# Fitting an antibody to a barstar-domain protein

A phenylalanine stands out on one helix of the target, a barstar domain-containing protein from Pelistega, in a greasy strip bordered by charged side chains. The binder is an antibody Fv, numbered sequentially along each chain. All structures and binding outcomes here come from computed predictions, not measurements.

Target: MAKKLTPKQEIEQGGELPKAWLNKQDELLNQLDEMGLAIFTIDCSKARNLSALLRAFAKGVDYPVFFGKDLDAFYDCLVETVAEQKAGCVLWVQELHSADPSLKADVAEIFLILNEVVKNAQEHKKIFAFVVEHAGKLSAPEPGVEPQKYAEAAE

Starting design: VH: QVQLVQSGAEVKKPGASVKVSCRASGYNIADSLHSWVRQAPGQGLEWMGWILQIAGLTDYSQKLQGRVTMTTDTSTNTVYMELRTLQSDDTAVYYCARLGRGHSRYLEYRKKDVWGQGTTVTVSS VL: DVVMTQSPLSLPVTLGQPASISCRSSQSLLGDNGYYYLNWFQQGPGQSPRRLIYKASNRASGVPDRFSGSGSGTDFTLKISRVEAEDVGVYYCMQSLNFQLTFGGGTKVEIK

Predicted structure:
Amino acid sequence: MAKKLTPKQEIEQGGELPKAWLNKQDELLNQLDEMGLAIFTIDCSKARNLSALLRAFAKGVDYPVFFGKDLDAFYDCLVETVAEQKAGCVLWVQELHSADPSLKADVAEIFLILNEVVKNAQEHKKIFAFVVEHAGKLSAPEPGVEPQKYAEAAE
Amino acid sequence: QVQLVQSGAEVKKPGASVKVSCRASGYNIADSLHSWVRQAPGQGLEWMGWILQIAGLTDYSQKLQGRVTMTTDTSTNTVYMELRTLQSDDTAVYYCARLGRGHSRYLEYRKKDVWGQGTTVTVSS
Amino acid sequence: DVVMTQSPLSLPVTLGQPASISCRSSQSLLGDNGYYYLNWFQQGPGQSPRRLIYKASNRASGVPDRFSGSGSGTDFTLKISRVEAEDVGVYYCMQSLNFQLTFGGGTKVEIK
Repeated sequence: MAKKLTPKQEIEQGGELPKAWLNKQDELLNQLDEMGLAIFTIDCSKARNLSALLRAFAKGVDYPVFFGKDLDAFYDCLVETVAEQKAGCVLWVQELHSADPSLKADVAEIFLILNEVVKNAQEHKKIFAFVVEHAGKLSAPEPGVEPQKYAEAAE
Repeated sequence: QVQLVQSGAEVKKPGASVKVSCRASGYNIADSLHSWVRQAPGQGLEWMGWILQIAGLTDYSQKLQGRVTMTTDTSTNTVYMELRTLQSDDTAVYYCARLGRGHSRYLEYRKKDVWGQGTTVTVSS
Repeated sequence: DVVMTQSPLSLPVTLGQPASISCRSSQSLLGDNGYYYLNWFQQGPGQSPRRLIYKASNRASGVPDRFSGSGSGTDFTLKISRVEAEDVGVYYCMQSLNFQLTFGGGTKVEIK
């Protein structure tokens, strides 16, 4: 895939959007509005274990309180959320602690599930994409210390 | 059909490096998690690390940290494991595997375990 | 690292009889979601390993129902209700609570 995609084509492809979108939130919002896509903000800043990560996603997409505690319930939550959208949706994931050694495996599995939701959305002719803002390199979850953000990638 | 095919046997001297390839067919390596597991002669299984390209994440066993690097080449659908500064106790069969953590029925059903045939690496002076 | 200790190291069995293998972890394998992340693998002679059990008690696809897993906390058991000739090989437990995966030392099952 050496072909350069337009902004619209990048979003239609689904999955994780190019990192350049992290610096173009207003442009993203305008593009999504033109495409009829919903956007959900997922605040992971306080999520320091799997259960907290799953709750952050469920809260961000306004899923009912009864959702389960595992990756299977997480998949169901997101598939249902996408199915409720006319054209699909984009998740803007904020401050994901992907470099925290205690979360690394859980984050990997969340990405695996997100990718499966992308495939399910494609099968139903809907768009599912996401933008991930990774937290800084601090991996130690100390009480009262907020994670530092990643430095933005060069464009 | 889903399979993993590994590169051939290697004979190395202490201090050298080895890079084992693992080519997948029937699925895309980029969105699957791959582990490397080795087995010394007459010994048990030892996990070495994993890589997930779509997350940009790797993790290595504490014992091997600093000596092992795992990479992918999506254009050839291949996963690589490089082990540096080889010692005689690195003599083993090296397996690559699409190997889930066992946390999700959806992942276990859709991405069943797949193991390569193994690559024998012999380190001798 | 989580240390996994198996017993016995060698298990001679009689065809048609039950067999039981124990695995102990150096720490609880309880995940945030209330499940125990203990897996069982079988490696036949000259073969790559295959998963039998995940989440302590769930059989992987295609695994016969004579295999069952149980346990909680740090203590886990794999049972074969009626051993068949094809069950020979080395059995490994593996913790997957985090992706610093660790295997037990193995239990060799052989027909006596």

Each trial is compared with the working design, the best so far.

## CDR-H1 and CDR-H2

Trial 1. Do heavy L33→M and L57→T make a weaker or stronger partner?

Result: Much weaker, the prediction says. Heavy M33 still meets target L112, but heavy T57 gives up the leucine's packing on target V107 and A108 and only grazes K104. Lost hydrophobic cover may be the cost, though neither swap is tested alone.

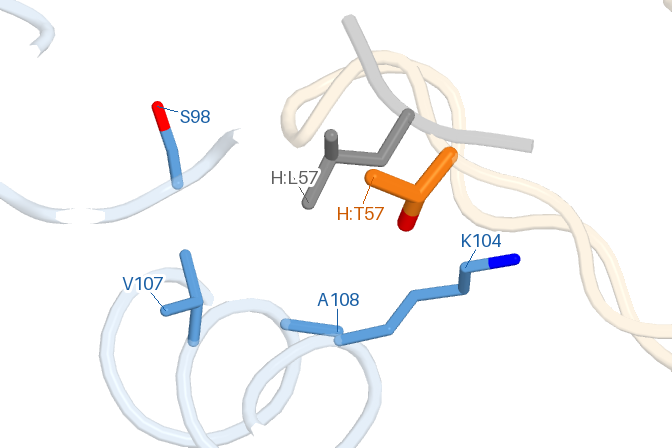
Heavy L57→T near target K104, V107 and A108, with the old side chain gray, the new orange and the target blue. Here and below, any dashes link polar atoms that lie close in one sampled model; some don't hold up in repeat predictions, and the text doesn't count them.

Trial 2. Are heavy L52→R and I54→L a downgrade or an upgrade?

Result: A steep predicted downgrade. The original pair covers target A108, L112, F111 and N115, while the variant cannot be placed reliably. Putting arginine's charge against this largely nonpolar strip is a plausible cause.

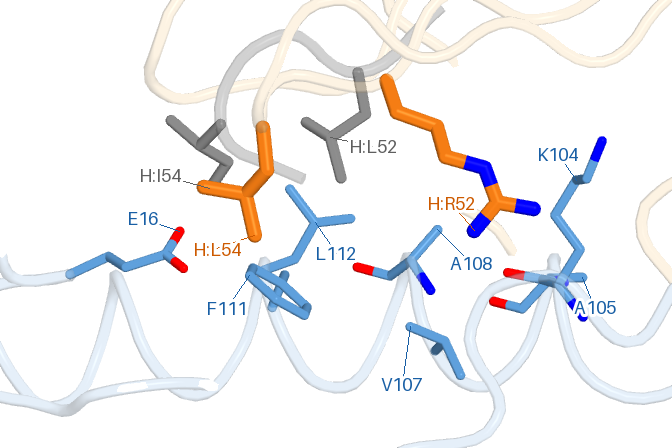
Heavy L52→R and I54→L, laid onto the earlier pose near target A108, F111 and L112.

Trial 3. Do heavy D31→Q and W50→E improve binding?

Result: No, predicted binding is far worse. Heavy Q31 touches target N115 but lacks the aspartate's hydrogen bond there and its salt bridge to K119. Heavy E50 finds no stable contact where tryptophan lay against target K104 and A108. Either loss could matter.

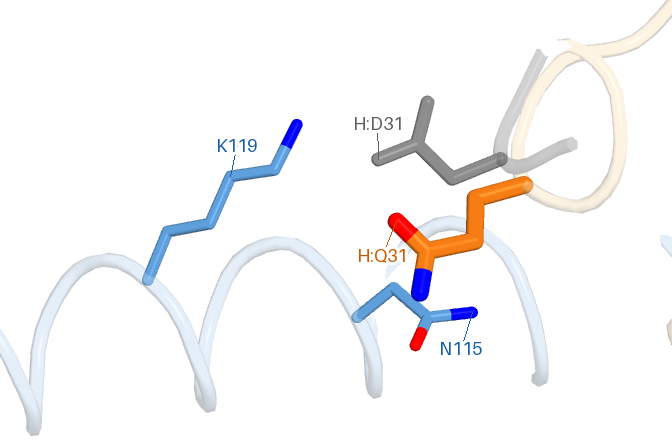
Heavy D31→Q near target N115 and K119.

## The acidic rim and the central helix

Trial 4. Is light Y35→E worth making?

Result: Not for binding; little change is expected. Tyrosine's packing on target D70 gives way to two neighboring negative charges, which this spot apparently tolerates.

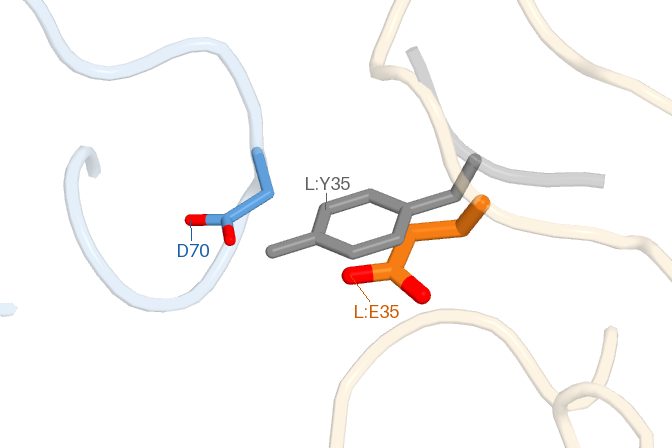
Light Y35→E beside target D70.

Trial 5. How does predicted affinity respond to heavy Y106→L and R110→K?

Result: It rises, and both swaps enter the working design. Heavy L106 keeps the backbone hydrogen bond to target D72 and the packing on Y75, gives up D72 packing and D76, and reaches E116. Heavy K110 rests against target E116 where arginine made a salt bridge. CDR-H3 may fit more snugly, but neither swap can claim the credit alone.

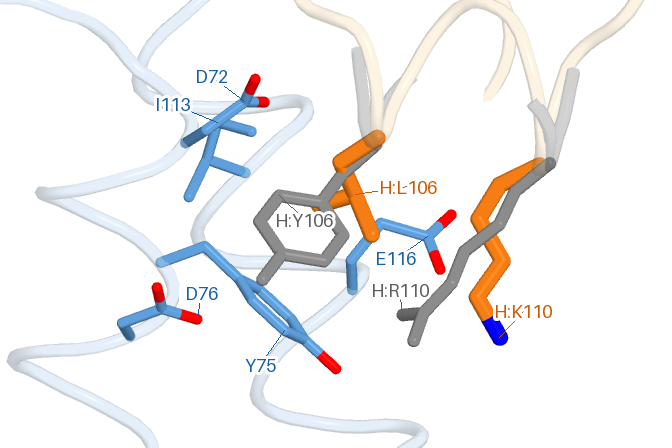
Heavy Y106→L and R110→K near target D72, Y75, D76 and E116.

Trial 6. Does heavy I54→L confer better recognition?

Result: No; modelled recognition is about the same, so isoleucine stays. Leucine retains target F111 and N115 and adds L112. This tolerance points to heavy L52→R as the likelier problem in trial 2.

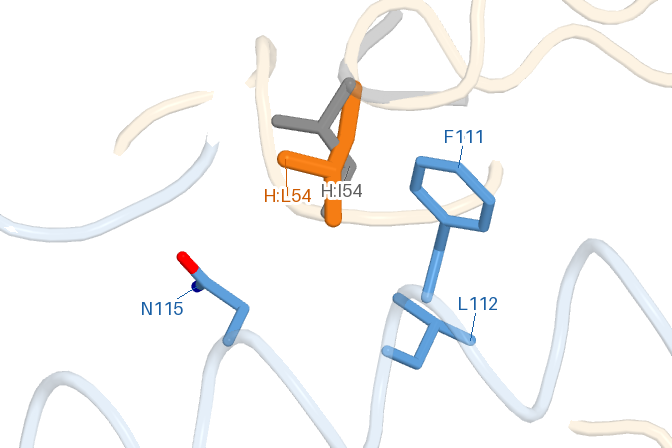
Heavy I54→L near target F111, L112 and N115.

Trial 7. Do heavy D31→T and S104→F make a weaker or stronger partner?

Result: Far weaker, by prediction. Heavy T31 touches target N115 but loses the polar bonds to it and K119. Heavy F104 lies against target L71 and D72 without serine's hydrogen bond to D72. The binder shifts and heavy L106 loses its backbone bond, perhaps because the ring needs more room.

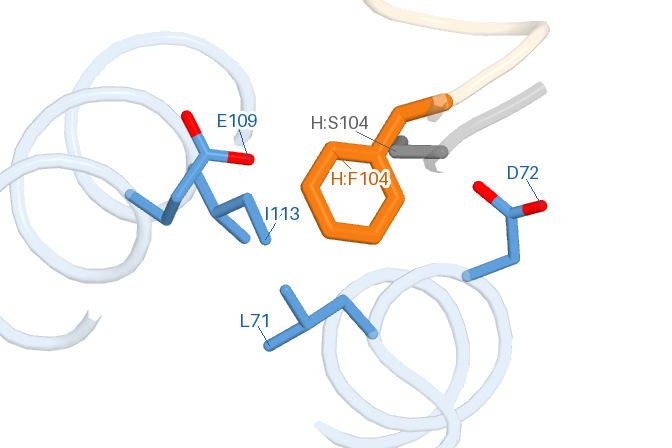
Heavy S104→F near target L71 and D72.

Trial 8. Are heavy Q53→L and S104→W a downgrade or an upgrade?

Result: A predicted downgrade. Heavy position 53 makes no lasting contact either way. Heavy W104 keeps target L71, reaches I113 and trades a hydrogen bond to D72 for one to E109. Meanwhile heavy L107 loses target L112 and I113, suggesting that the ring crowds out a useful neighbor.

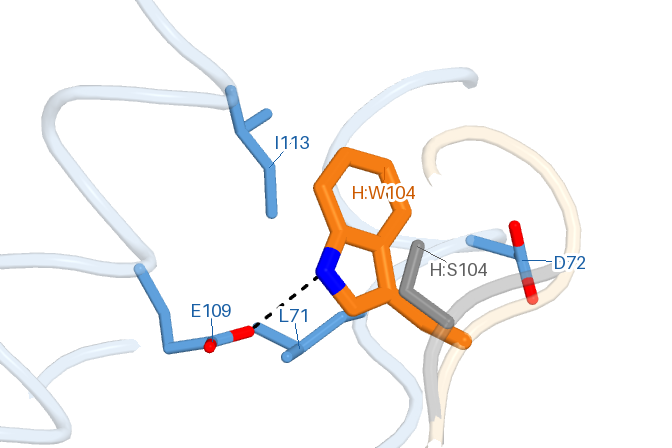
Heavy S104→W among target L71, D72, E109 and I113.

## The helix face and its margins

Trial 9. Do heavy L52→M and K110→Y improve binding?

Result: No, computed binding falls sharply. Heavy M52 adds target F111 to the leucine's A108 and L112, but heavy Y110 leaves target E116 without settling elsewhere. Heavy D31 also loses its bonds to target N115 and K119. Those polar losses may outweigh the extra packing.

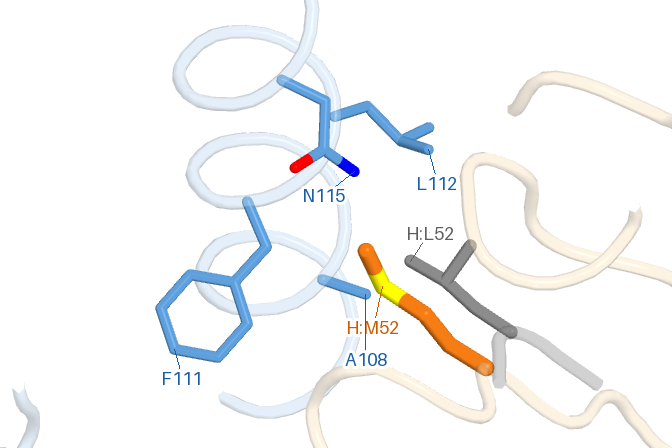
Heavy L52→M near target A108, F111 and L112.

Trial 10. Are heavy G56→Y and L106→N worth making?

Result: Probably not; binding is predicted to fall. Where glycine just brushes target A140, heavy Y56 meets K19, H134 and L138, hydrogen-bonding to K19. Heavy N106 keeps target Y75 but loses E116 and the backbone bond to D72. New peripheral contacts apparently fail to offset losses within the site.

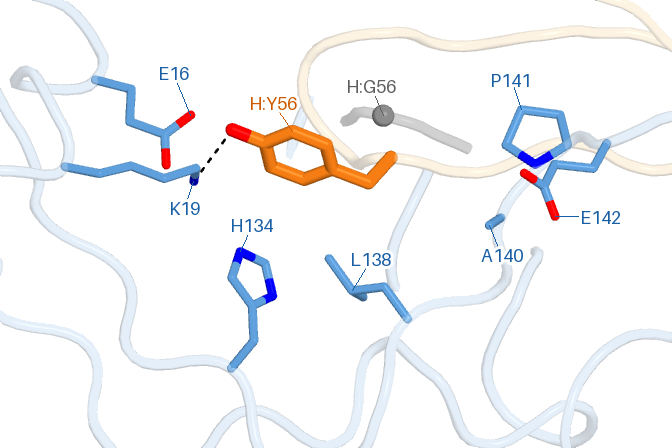
Heavy G56→Y near target K19, H134, L138 and A140.

Trial 11. How does predicted affinity respond to heavy K111→Y?

Result: It holds steady, and lysine stays. Lysine touches target L112 and forms a salt bridge with E116, but sits near the positive K119. Tyrosine hydrogen-bonds to both charged residues, seemingly an even exchange.

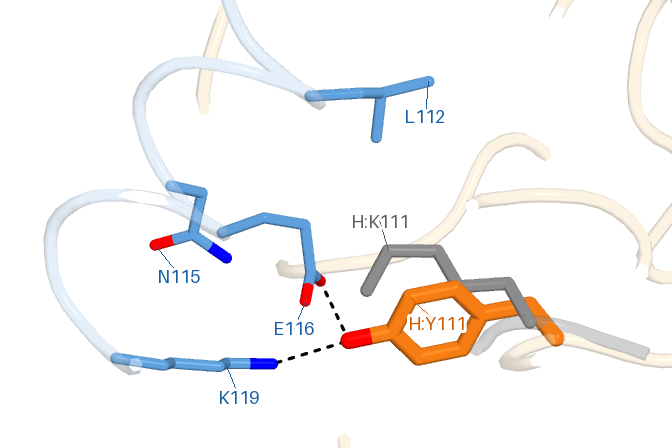
Heavy K111→Y near target L112, E116 and K119.

Trial 12. Does heavy L106→F confer better recognition?

Result: No, modelled recognition worsens greatly. Phenylalanine still meets target Y75 and E116, but the backbone bond to D72 disappears, and heavy S104, L107 and K110 shed contacts. The original tyrosine kept that bond, so altered loop seating is a likelier explanation than ring size alone.

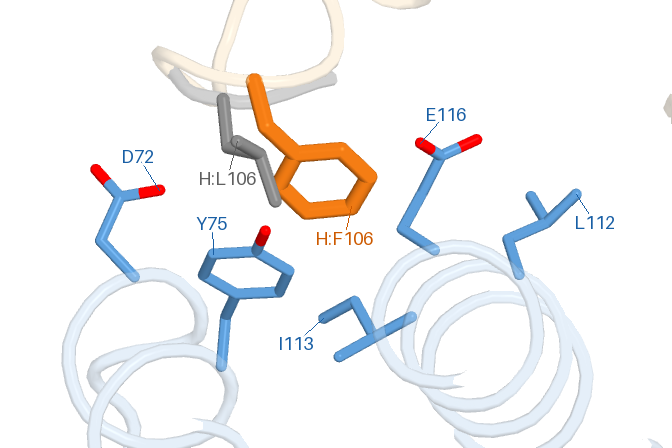
Heavy L106→F near target D72, Y75 and E116.

## CDR-H3 and the light-chain edge

Trial 13. Does heavy R105→D make a weaker or stronger partner?

Result: Stronger, the prediction says, and the swap joins the working design. Both residues bond to target D72 through the backbone, and aspartate brings a like charge close to it. Light N33 gains packing on target D70, but the contacts do not readily explain the improvement.

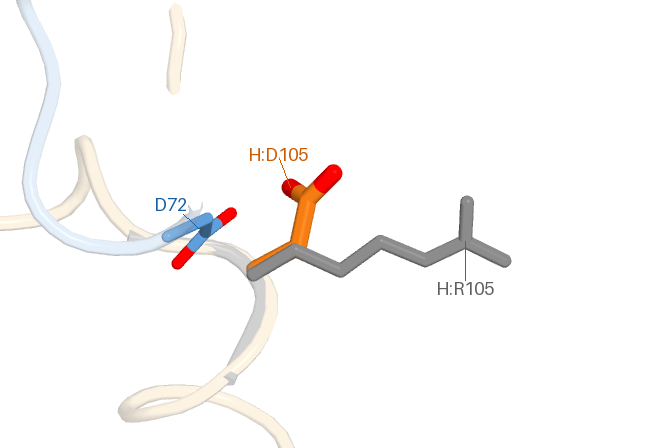
Heavy R105→D beside target D72.

Trial 14. Is heavy K111→Q a downgrade or an upgrade?

Result: A lateral move in predicted binding, so lysine stays. Glutamine replaces the salt bridge to target E116 with a hydrogen bond and removes the positive charge near K119, while heavy D31 loses its bridge to K119. A neutral polar side chain seems sufficient here.

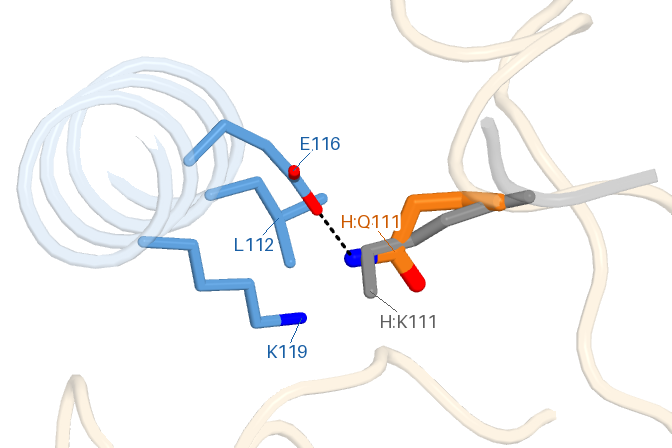
Heavy K111→Q near target E116 and K119.

Trial 15. Does heavy H103→I improve binding?

Result: No, the prediction is roughly neutral, and histidine stays. Isoleucine keeps target L71 but loses the packing and hydrogen bond at E109, and heavy R101 loses its salt bridge there. Nonpolar contact with target L71 may be enough at this position.

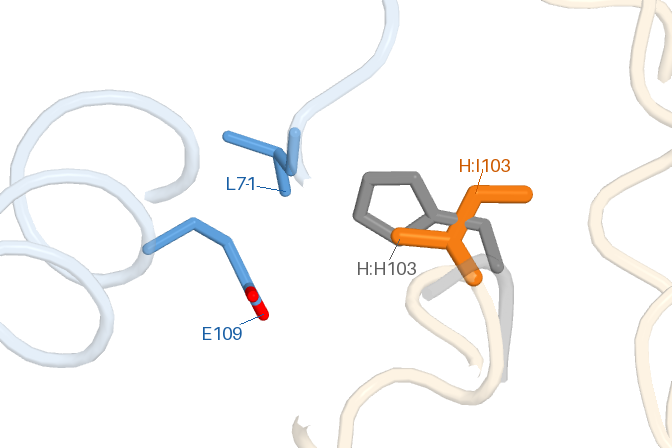
Heavy H103→I near target L71 and E109.

Trial 16. Are heavy I54→L and light N33→L worth making?

Result: Not for binding; no real change is expected, and neither is kept. Heavy L54 again adds target L112. Light L33 retains target K69 and D70 and reaches L50, S51 and L54. Heavy D31 loses its bonds to target N115 and K119, possibly cancelling any benefit.

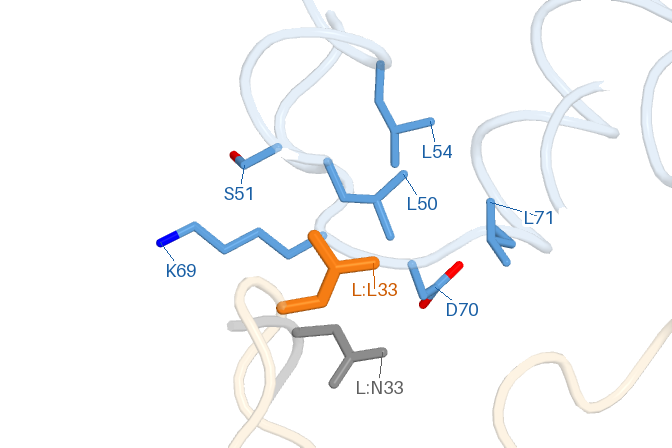
Light N33→L near target L50, S51, L54, K69 and D70.

Trial 17. How does predicted affinity respond to heavy K110→E?

Result: It falls. Lysine lies against target E116, whereas glutamate ends up near E109, and heavy L106 and L107 lose target Y75 and L112 respectively. Repulsion may unsettle the loop.

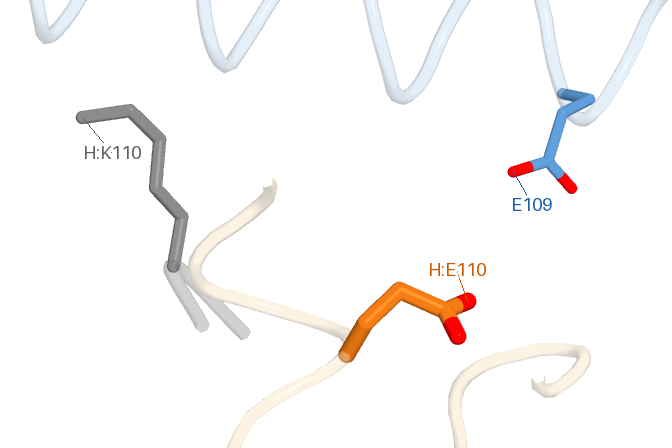
Heavy K110→E near target E109, with the old binder laid onto the new pose.

## What the target wants

The best design comes from trial 13 and carries heavy R105→D, Y106→L and R110→K. It is predicted to bind far better than the start, with a confidently modelled interface.

Final design: VH: QVQLVQSGAEVKKPGASVKVSCRASGYNIADSLHSWVRQAPGQGLEWMGWILQIAGLTDYSQKLQGRVTMTTDTSTNTVYMELRTLQSDDTAVYYCARLGRGHSDLLEYKKKDVWGQGTTVTVSS VL: DVVMTQSPLSLPVTLGQPASISCRSSQSLLGDNGYYYLNWFQQGPGQSPRRLIYKASNRASGVPDRFSGSGSGTDFTLKISRVEAEDVGVYYCMQSLNFQLTFGGGTKVEIK

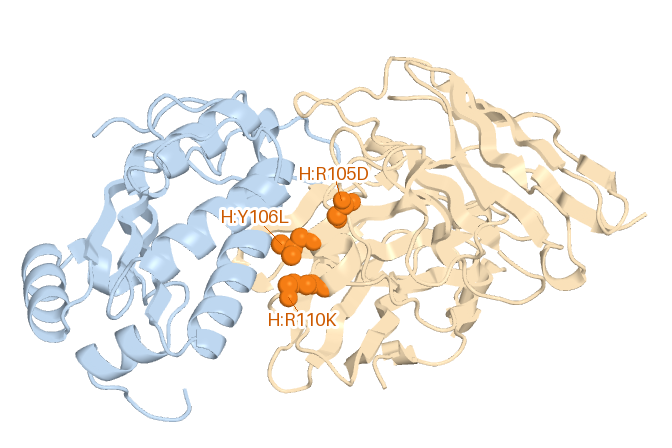
The final complex, with the target pale blue, the binder pale orange and changed side chains as orange spheres.

The predictions favor hydrophobic cover of the target helix spanning V107 to I113, supplied by heavy W50, L52, L57 and L107, with isoleucine or leucine at heavy 54. Charged partners frame it: heavy D31 for target K119, heavy D59 for K104, and heavy R101 for D106 and E109. Several of these roles rest only on contacts or paired swaps.

In CDR-H3, the predictions favor a small hydrogen-bonding serine at heavy 104, aspartate at 105, leucine at 106 and lysine at 110, with the backbone bonded to target D72. Heavy 103, heavy 111 and light 35 accept the alternatives tried.

The clearest swaps to avoid are heavy L106→F and K110→E. Paired trials also argue against arginine at heavy 52, large rings at heavy 104 and replacing heavy D31. Neither extra contacts nor charge matching alone guarantees a predicted gain.